Designing a minibinder against an anti-sigma factor antagonist

How does a small protein grip a surface where greasy side chains lie among charged and polar ones? Covering a leucine releases water at little cost, but covering an arginine or a serine takes away hydrogen bonds that may need replacing. That was the problem posed by our target, an anti-sigma factor antagonist from Ilumatobacter, at a site built from helices and neighbouring loops.

The target sequence was: MDHQSDPSVDDLSVEADGNRLLVRGEIDAHTAPRLGQALEAIDGDVVLDLSETDFVDSSGLRVLVQHHQAFAARNSSMVIADPSSPVERVFELSSLDDFFDIRHS

The starting design, a 94-residue minibinder, was: SYRFPDKVEGLSEKEQEALINQYLSLFDVMALVLKSGNAKEKIKKFAKKLAKVMKEQGLNLDLVIKEAEKYKKESDEFVKIMLDQFIKEVKALQ

Computed backbone of the complex, before any changes:
């Protein structure tokens, strides 16, 4: 349990339903490449559901910024849906809350 | 990795160093976002916000400055500019 804050291989799952990706766990340097691969597989717009994402660090934020820009560059959007409280706090601290397209249900 | 807590009461100097460096790594993220001619005002705003958050949490501001100077040495030129502004903002709060 105490080791779950480490960047480990098993701390992230990405569940796809069409163009909606449900992300569980932590997005960090170790796990962010898996999220990136899932985002790269999406054609058109994506809805990135972060409601079960426990945390995102600066490495995870970099991947999110890079992919947001990549979607925009091809005239598509990456929408972030329902970020968990810890993730929303990280967005606010980093001033990314105005950068991302964030929607709350 | 250490989460961003609301308060730092009870953290050792070493734990504060780790937290400070997590905050400082956000400048690397901001560098990706900021590539325009209007970056100067956004850099100042972000640096001021982060310095205020760190003070309000109770972080040792002398240690913050020390760690920011260390972080700056390994940073690219754009991040160095942001950290110089950040150090100014932290000193203004002392």
């Amino acid at each position: 349990m105490d080791h779950q804050s480490d960047p480990s291989v098993d701390d992230l799952s990405v569940e796809a339903d069409g163009n909606r990706l449900l992300v569980r766990g932590e997005i960090d340097a170790h796990t962010a490449p898996r999220l990136g691969q899932a985002l790269e597989a999406i054609d058109g717009d994506v809805v990135l559901d972060l409601s079960e994402t426990d945390f995102v660090d600066s490495s995870g934020l970099r991947v999110l910024v890079q992919h947001h820009q990549a979607f925009a560059a091809r005239n598509s959007s990456m929408v972030i849906a329902d970020p968990s409280s810890p993730v929303e706090r990280v967005f606010e601290l980093s001033s990314l809350d105005d950068f991302f397209d964030i929607r709350h249900s | 990795s250490y989460r961003f807590p609301d308060k730092v009461e009870g953290l050792s100097e070493k734990e504060q160093e780790a937290l400070i460096n997590q905050y400082l790594s956000l400048f690397d993220v901001m560098a990706l976002v900021l590539k325009s001619g209007n970056a100067k005002e956004k850099i100042k705003k972000f640096a001021k916000k982060l310095a205020k958050v760190m003070k309000e949490q109770g972080l040792n501001l002398d240690l913050v400055i020390k760690e920011a100077e260390k972080y700056k040495k390994e940073s690219d030129e754009f991040v160095k500019i942001m950290l110089d502004q950040f150090i100014k903002e932290v000193k203004a709060l002392q």

All structures and binding effects here were model predictions, so experiments might tell a different story.

At the start, the binder's opening loop laid F4 against target F55, V90 and L93, while binder R3 and D6 formed salt bridges with target E26 and R89, respectively. The binder's first helix presented Y23, S25, L26, V29, L32 and V33, and its second added F46, K49 and V53. A script chose the edits, making each mutant from the best design so far, which I will call the template.

We begin with L26F, flagged by the prediction as probably a tighter binder than the template. In the first helix, the leucine had touched target L93 and S94. Phenylalanine kept those contacts and also reached target L61 and V90, suggesting that the larger ring filled a hydrophobic space that leucine could not span. This mutant became the template.

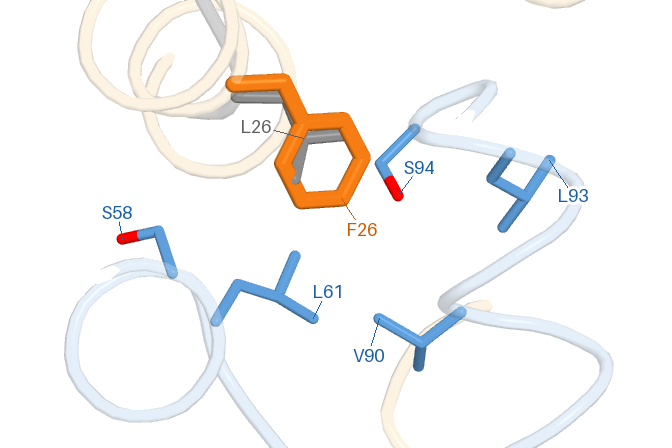
L26F is shown with target S58, L61, V90, L93 and S94, with the old side chain gray, the new one orange and the target's residues blue. Throughout, dashed lines are the polar contacts of just the one model drawn; the text goes by what most predictions agree on, which may be fewer bonds.

The M30Q/L32Q mutant was predicted to engage the target less strongly than the template did. Binder M30 had only grazed the target, whereas Q30 hydrogen-bonded to the backbone of target S94 and S95. At binder position 32, glutamine traded a backbone hydrogen bond with target Q69 for a bond to the backbone of target R62. The new bonds may not have repaid the cost of taking the amides out of water.

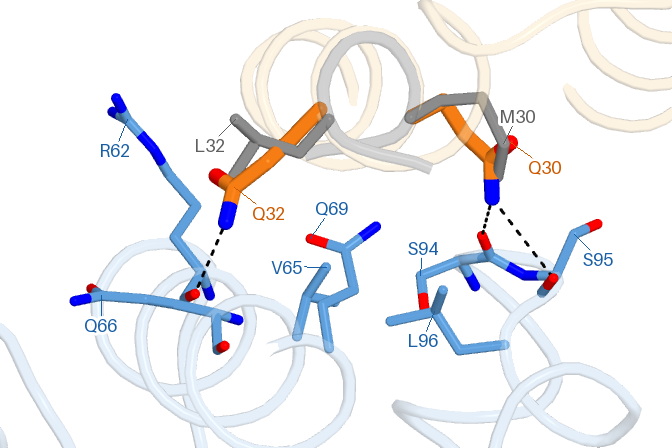
M30Q and L32Q are shown with target R62, V65, Q66, Q69, S94, S95 and L96.

R3Y/F26L, compared with the template, produced looser predicted binding. Tyrosine in the opening loop gave up the salt bridge to target E26, though it touched target D57 and bonded to the backbone of S58. Binder F4 left target F55, and the restored leucine fell short of target L61 and V90. Undoing L26F probably explained at least part of the loss.

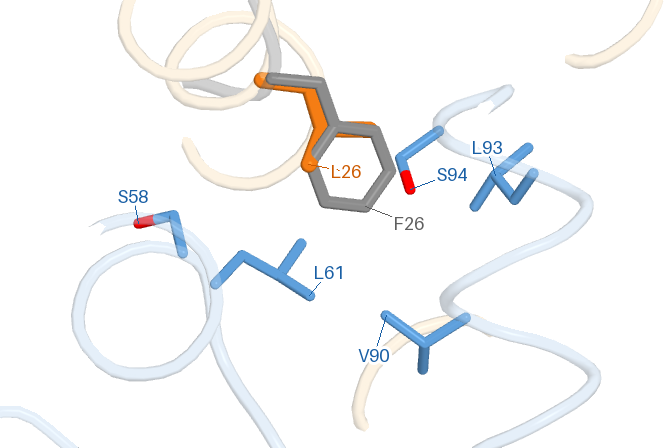
F26L is shown with target S58, L61, V90, L93 and S94.

S25A/F46L seemed, in the model, to diminish affinity. Alanine lacked the hydroxyl that had bonded to target S58, and leucine in the second helix only skimmed target S94 and S95, where the phenylalanine ring had rested. Either loss could have been responsible.

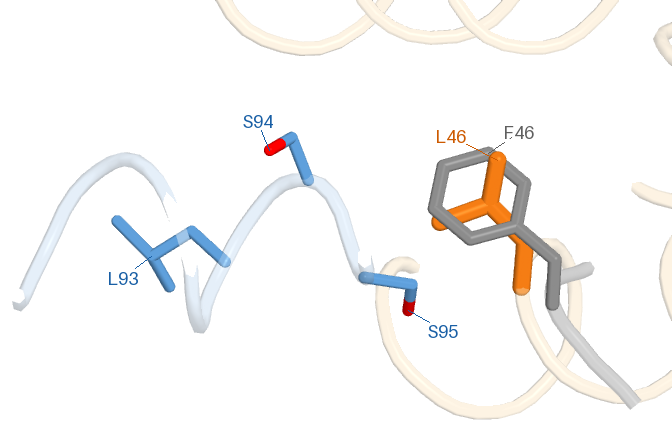
F46L is shown with target L93, S94 and S95.

L32Q alone was flagged as probably looser in predicted binding than the template. Leucine had lain against target R62 and Q66, with its backbone bonded to target Q69. Glutamine instead met target R62 and V65 and bonded to the backbone of R62. This edit was therefore unfavorable even without M30Q, perhaps because the carbon stems of long polar side chains suit a nonpolar neighbour.

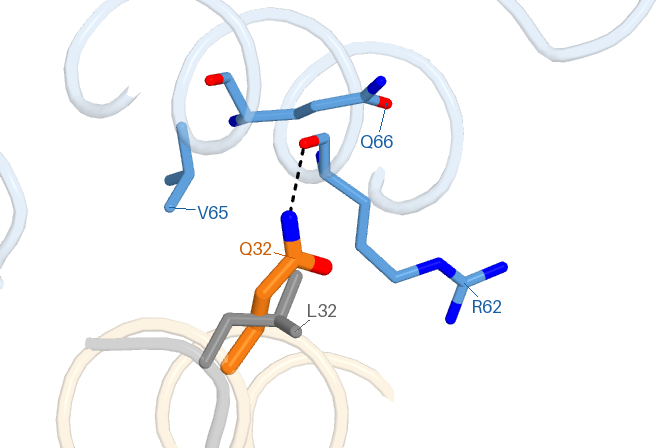
L32Q is shown with target R62, V65 and Q66.

The Q16R mutant was computed to engage the target about as strongly as the template did. Neither side chain at this first-helix position made lasting contact with the target, so the added charge had no evident partner. The template stayed as it was.

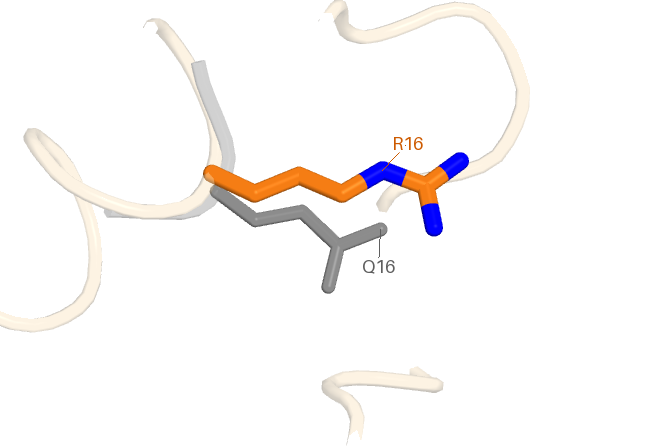
Q16R is shown with no target residue near enough to draw.

D6E, set against the template, produced roughly equivalent predicted binding. Aspartate and glutamate both formed the salt bridge from the opening loop to target R89, so the extra methylene apparently mattered little. This mutant was not adopted.

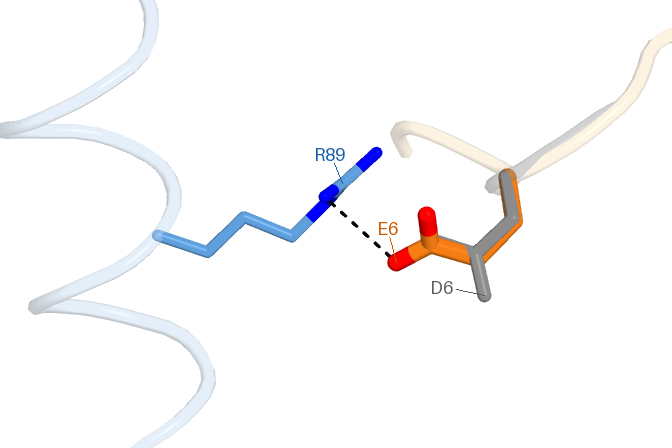
D6E is shown with target R89.

D6E/K35D seemed to enhance predicted affinity greatly. Binder E6 again paired with target R89. In the loop after the first helix, binder K35 had just brushed target Q69, and the aspartate held no persistent contact. Since D6E alone had been neutral, the gain pointed to K35D, by itself or together with E6. Reversing the charge may have altered longer-range electrostatics or the loop's shape, but the contacts did not explain the result. Both edits joined L26F in the template.

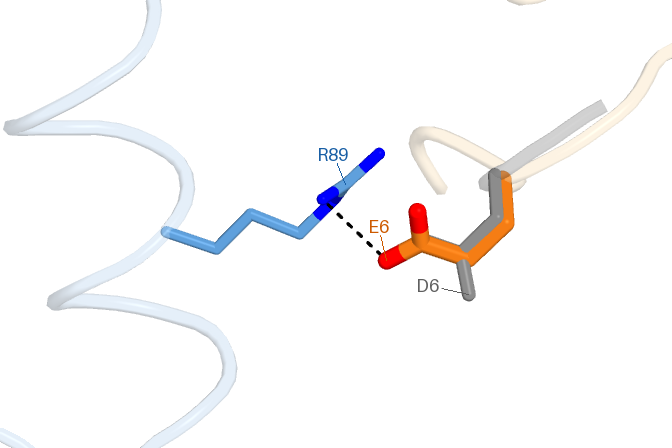
D6E, from the D6E/K35D mutant, is shown with target R89.

R3M/F26I was flagged by the model as probably far looser than the new template. Binder R3 had by now touched only target F55, and methionine added target D57, S58 and V90. Isoleucine at binder position 26, however, kept only target S94, losing L61, V90 and L93. Binder F4, E6 and Y23 also parted from target F55, R89 and L93, respectively. The result fitted a need for the ring at position 26, although the edits were not separated.

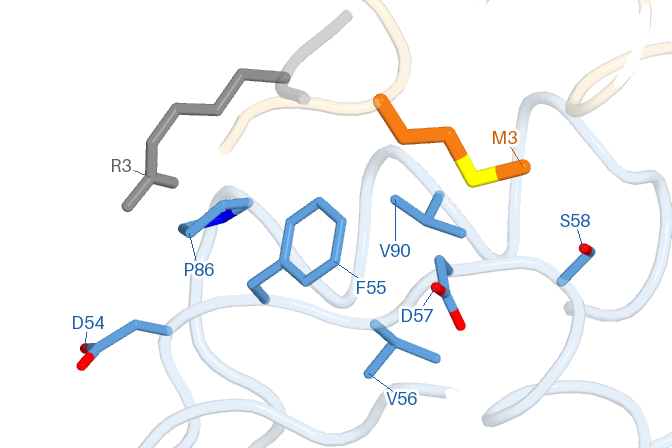
R3M is shown with target residues including F55, D57, S58 and V90.

The V29A/K49S mutant was expected to engage the target less strongly than the template did. Valine in the first helix had nestled against target S58 and L61, while alanine scarcely reached the surface. Lysine in the second had hydrogen-bonded to target S95 and the backbone of target E92, and serine did neither. The salt bridge to target R89 also disappeared. Both replacements were plausibly too short, but their shares of the loss were unknown.

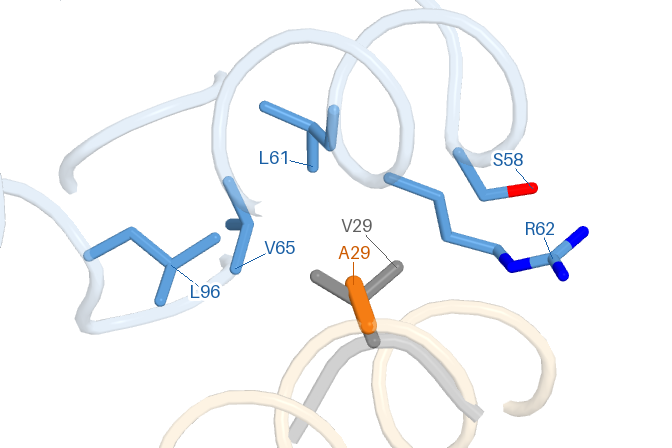
V29A is shown with target S58, L61, R62, V65 and L96.

E6K, compared with the template, gave about the same modelled binding. Lysine abolished the salt bridge and made only glancing contact with target R89. That even a charge reversal was tolerated suggested that the bridge contributed little, as is common when water competes for both partners. The template kept E6.

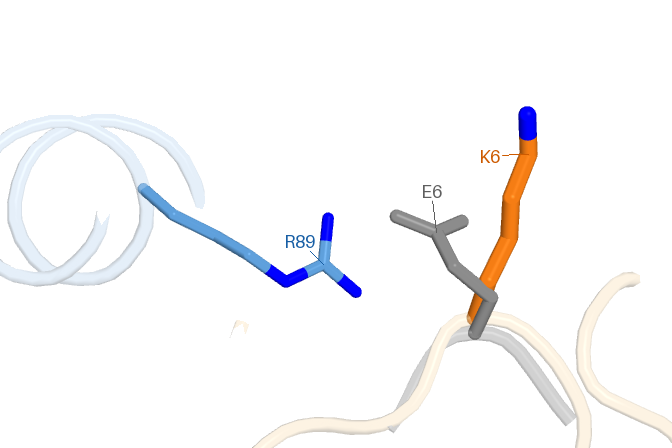
E6K is shown with target R89.

D28Y/F46W appeared to diminish computed affinity. Binder D28 had lightly touched target R62, and tyrosine found no stable partner. Tryptophan at binder position 46 kept target S95 but lost S94, while binder K49 lost its hydrogen bond to target S95. The larger ring may have fitted poorly, though removing a negative charge near target R62 could also have mattered.

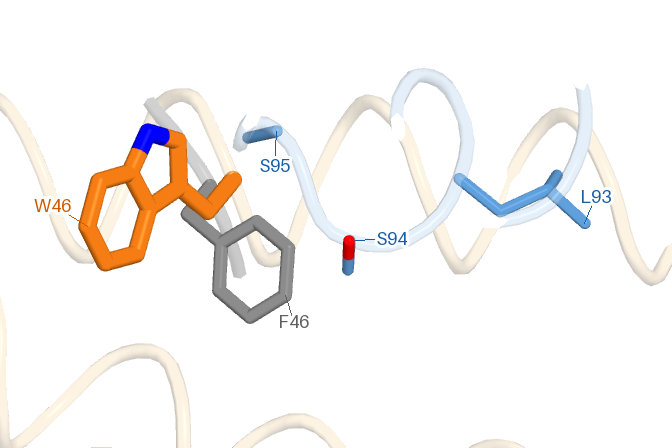
F46W is shown with target L93, S94 and S95.

F4P came out of the prediction as probably looser than the template. Phenylalanine had contacted target F55, V90 and L93, and its backbone had bonded to target R89. Proline retained only F55. With its small ring, restricted backbone and missing amide hydrogen, it probably could not anchor the opening loop in the same way.

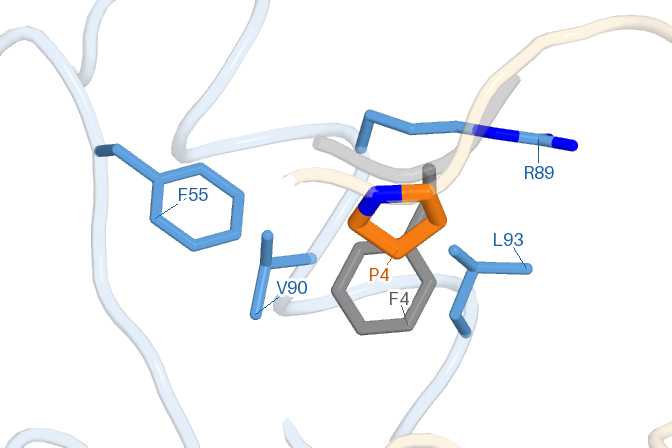
F4P is shown with target F55, R89, V90 and L93.

The Y23R mutant was predicted to engage the target far less strongly than the template did. Tyrosine in the first helix had leaned on target L93, whereas arginine settled on nothing, and the backbone bond from binder F4 to target R89 vanished too. A flexible, charged side chain was presumably a poor cover for leucine, and the ring may also have helped position the opening loop.

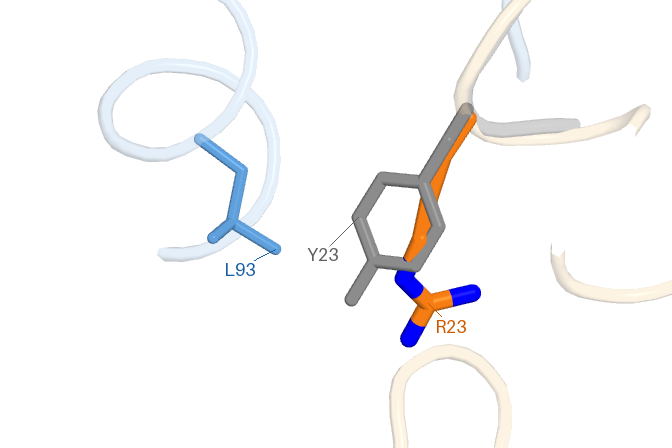
Y23R is shown with target L93.

Y2W/S25D, measured against nothing but the template's own prediction, produced about equivalent binding. Tryptophan in the opening loop just brushed target F55, where tyrosine had made no regular contact. Aspartate lost the serine's hydrogen bond to target S58. That bond thus looked dispensable, unless the edits offset each other. Neither was carried forward.

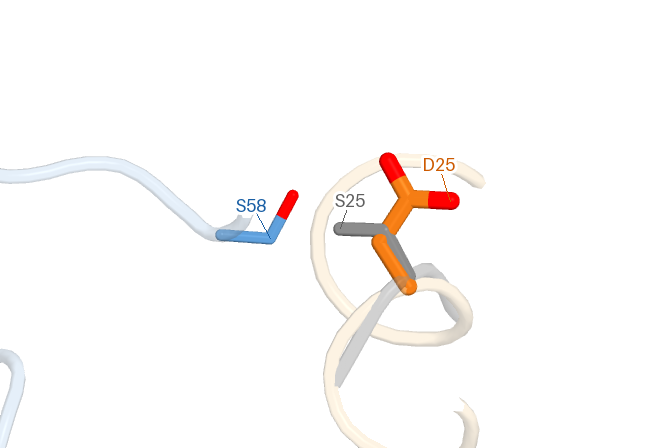
S25D is shown with target S58.

F26Y/V33S seemed to lower predicted affinity. Tyrosine kept target L61, L93 and S94 but lost V90, while serine kept target F99 but lost V65. The polar links from binder F4 and E6 to target R89 and from binder K49 to target S95 also broke. Each edit brought a hydroxyl to a nonpolar patch, and either might have been costly.

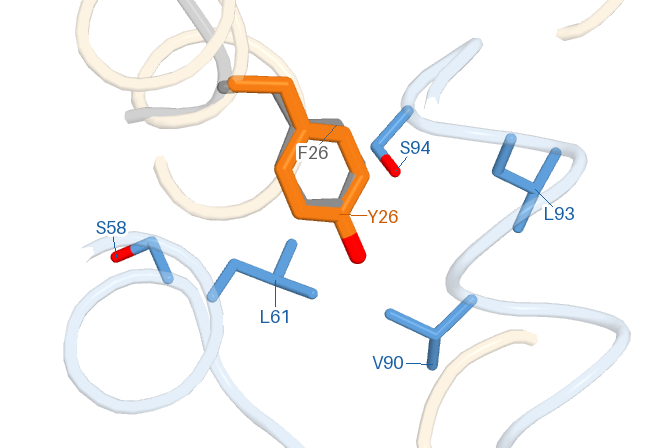
F26Y is shown with target S58, L61, L93 and S94.

F4E/K49L was flagged as probably far looser in predicted binding than the template. Glutamate formed a salt bridge with target R89 as binder E6 lost its own, and it still touched target L93, but it gave up target F55, V90 and the backbone bond. Leucine could not make the lysine's hydrogen bonds to target E92 and S95. A new ion pair apparently did not make up for these combined losses.

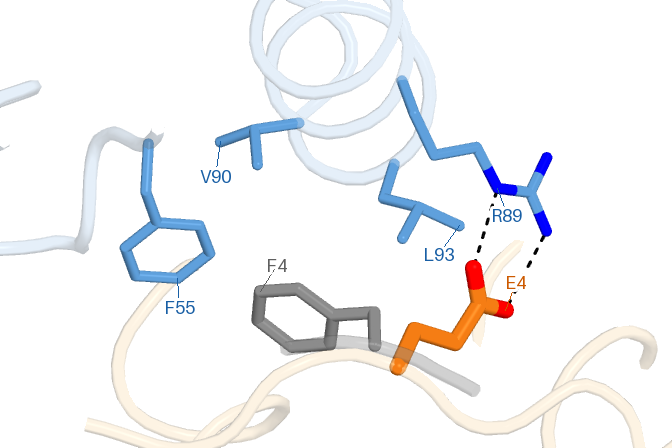
F4E is shown with target F55, R89, V90 and L93.

The best design overall was D6E/L26F/K35D, predicted to bind far better than the start, with a confidently modelled interface.

Its sequence was: SYRFPEKVEGLSEKEQEALINQYLSFFDVMALVLDSGNAKEKIKKFAKKLAKVMKEQGLNLDLVIKEAEKYKKESDEFVKIMLDQFIKEVKALQ

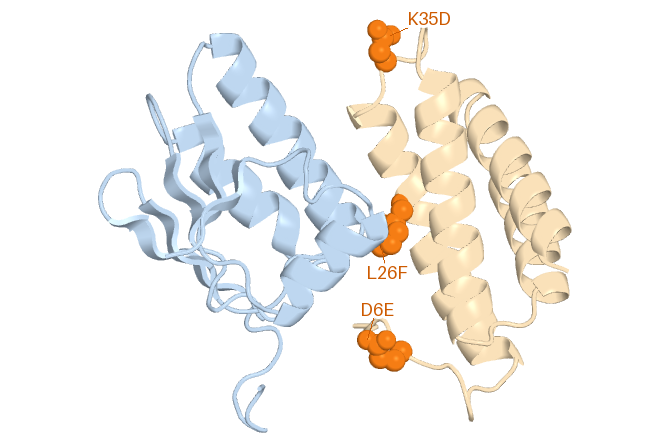
The final complex is shown with the target pale blue, the binder pale orange and the side chains that differ from the start as orange spheres.

So what did this target want? The predictions favored aromatic cover for its hydrophobic surface: binder F4 over target F55, V90 and L93, binder Y23 against target L93, and binder F26 spanning target L61, V90, L93 and S94. They also preferred leucine to glutamine at binder position 32. Single edits supported each of these choices. With less certainty, because the edits came in pairs, they favored nonpolar V29 and V33 in the binder's first helix, and in its second, F46 beside target S94 and S95 and K49 donating hydrogen bonds to target S95 and the backbone of E92.

At the edges, the predictions favored aspartate over lysine at binder position 35, tested only alongside E6, and tolerated changes of charge at binder positions 6 and 16. They argued against shortening the contacting side chains or putting polar groups on the hydrophobic patch, even when doing so offered a new hydrogen bond or salt bridge.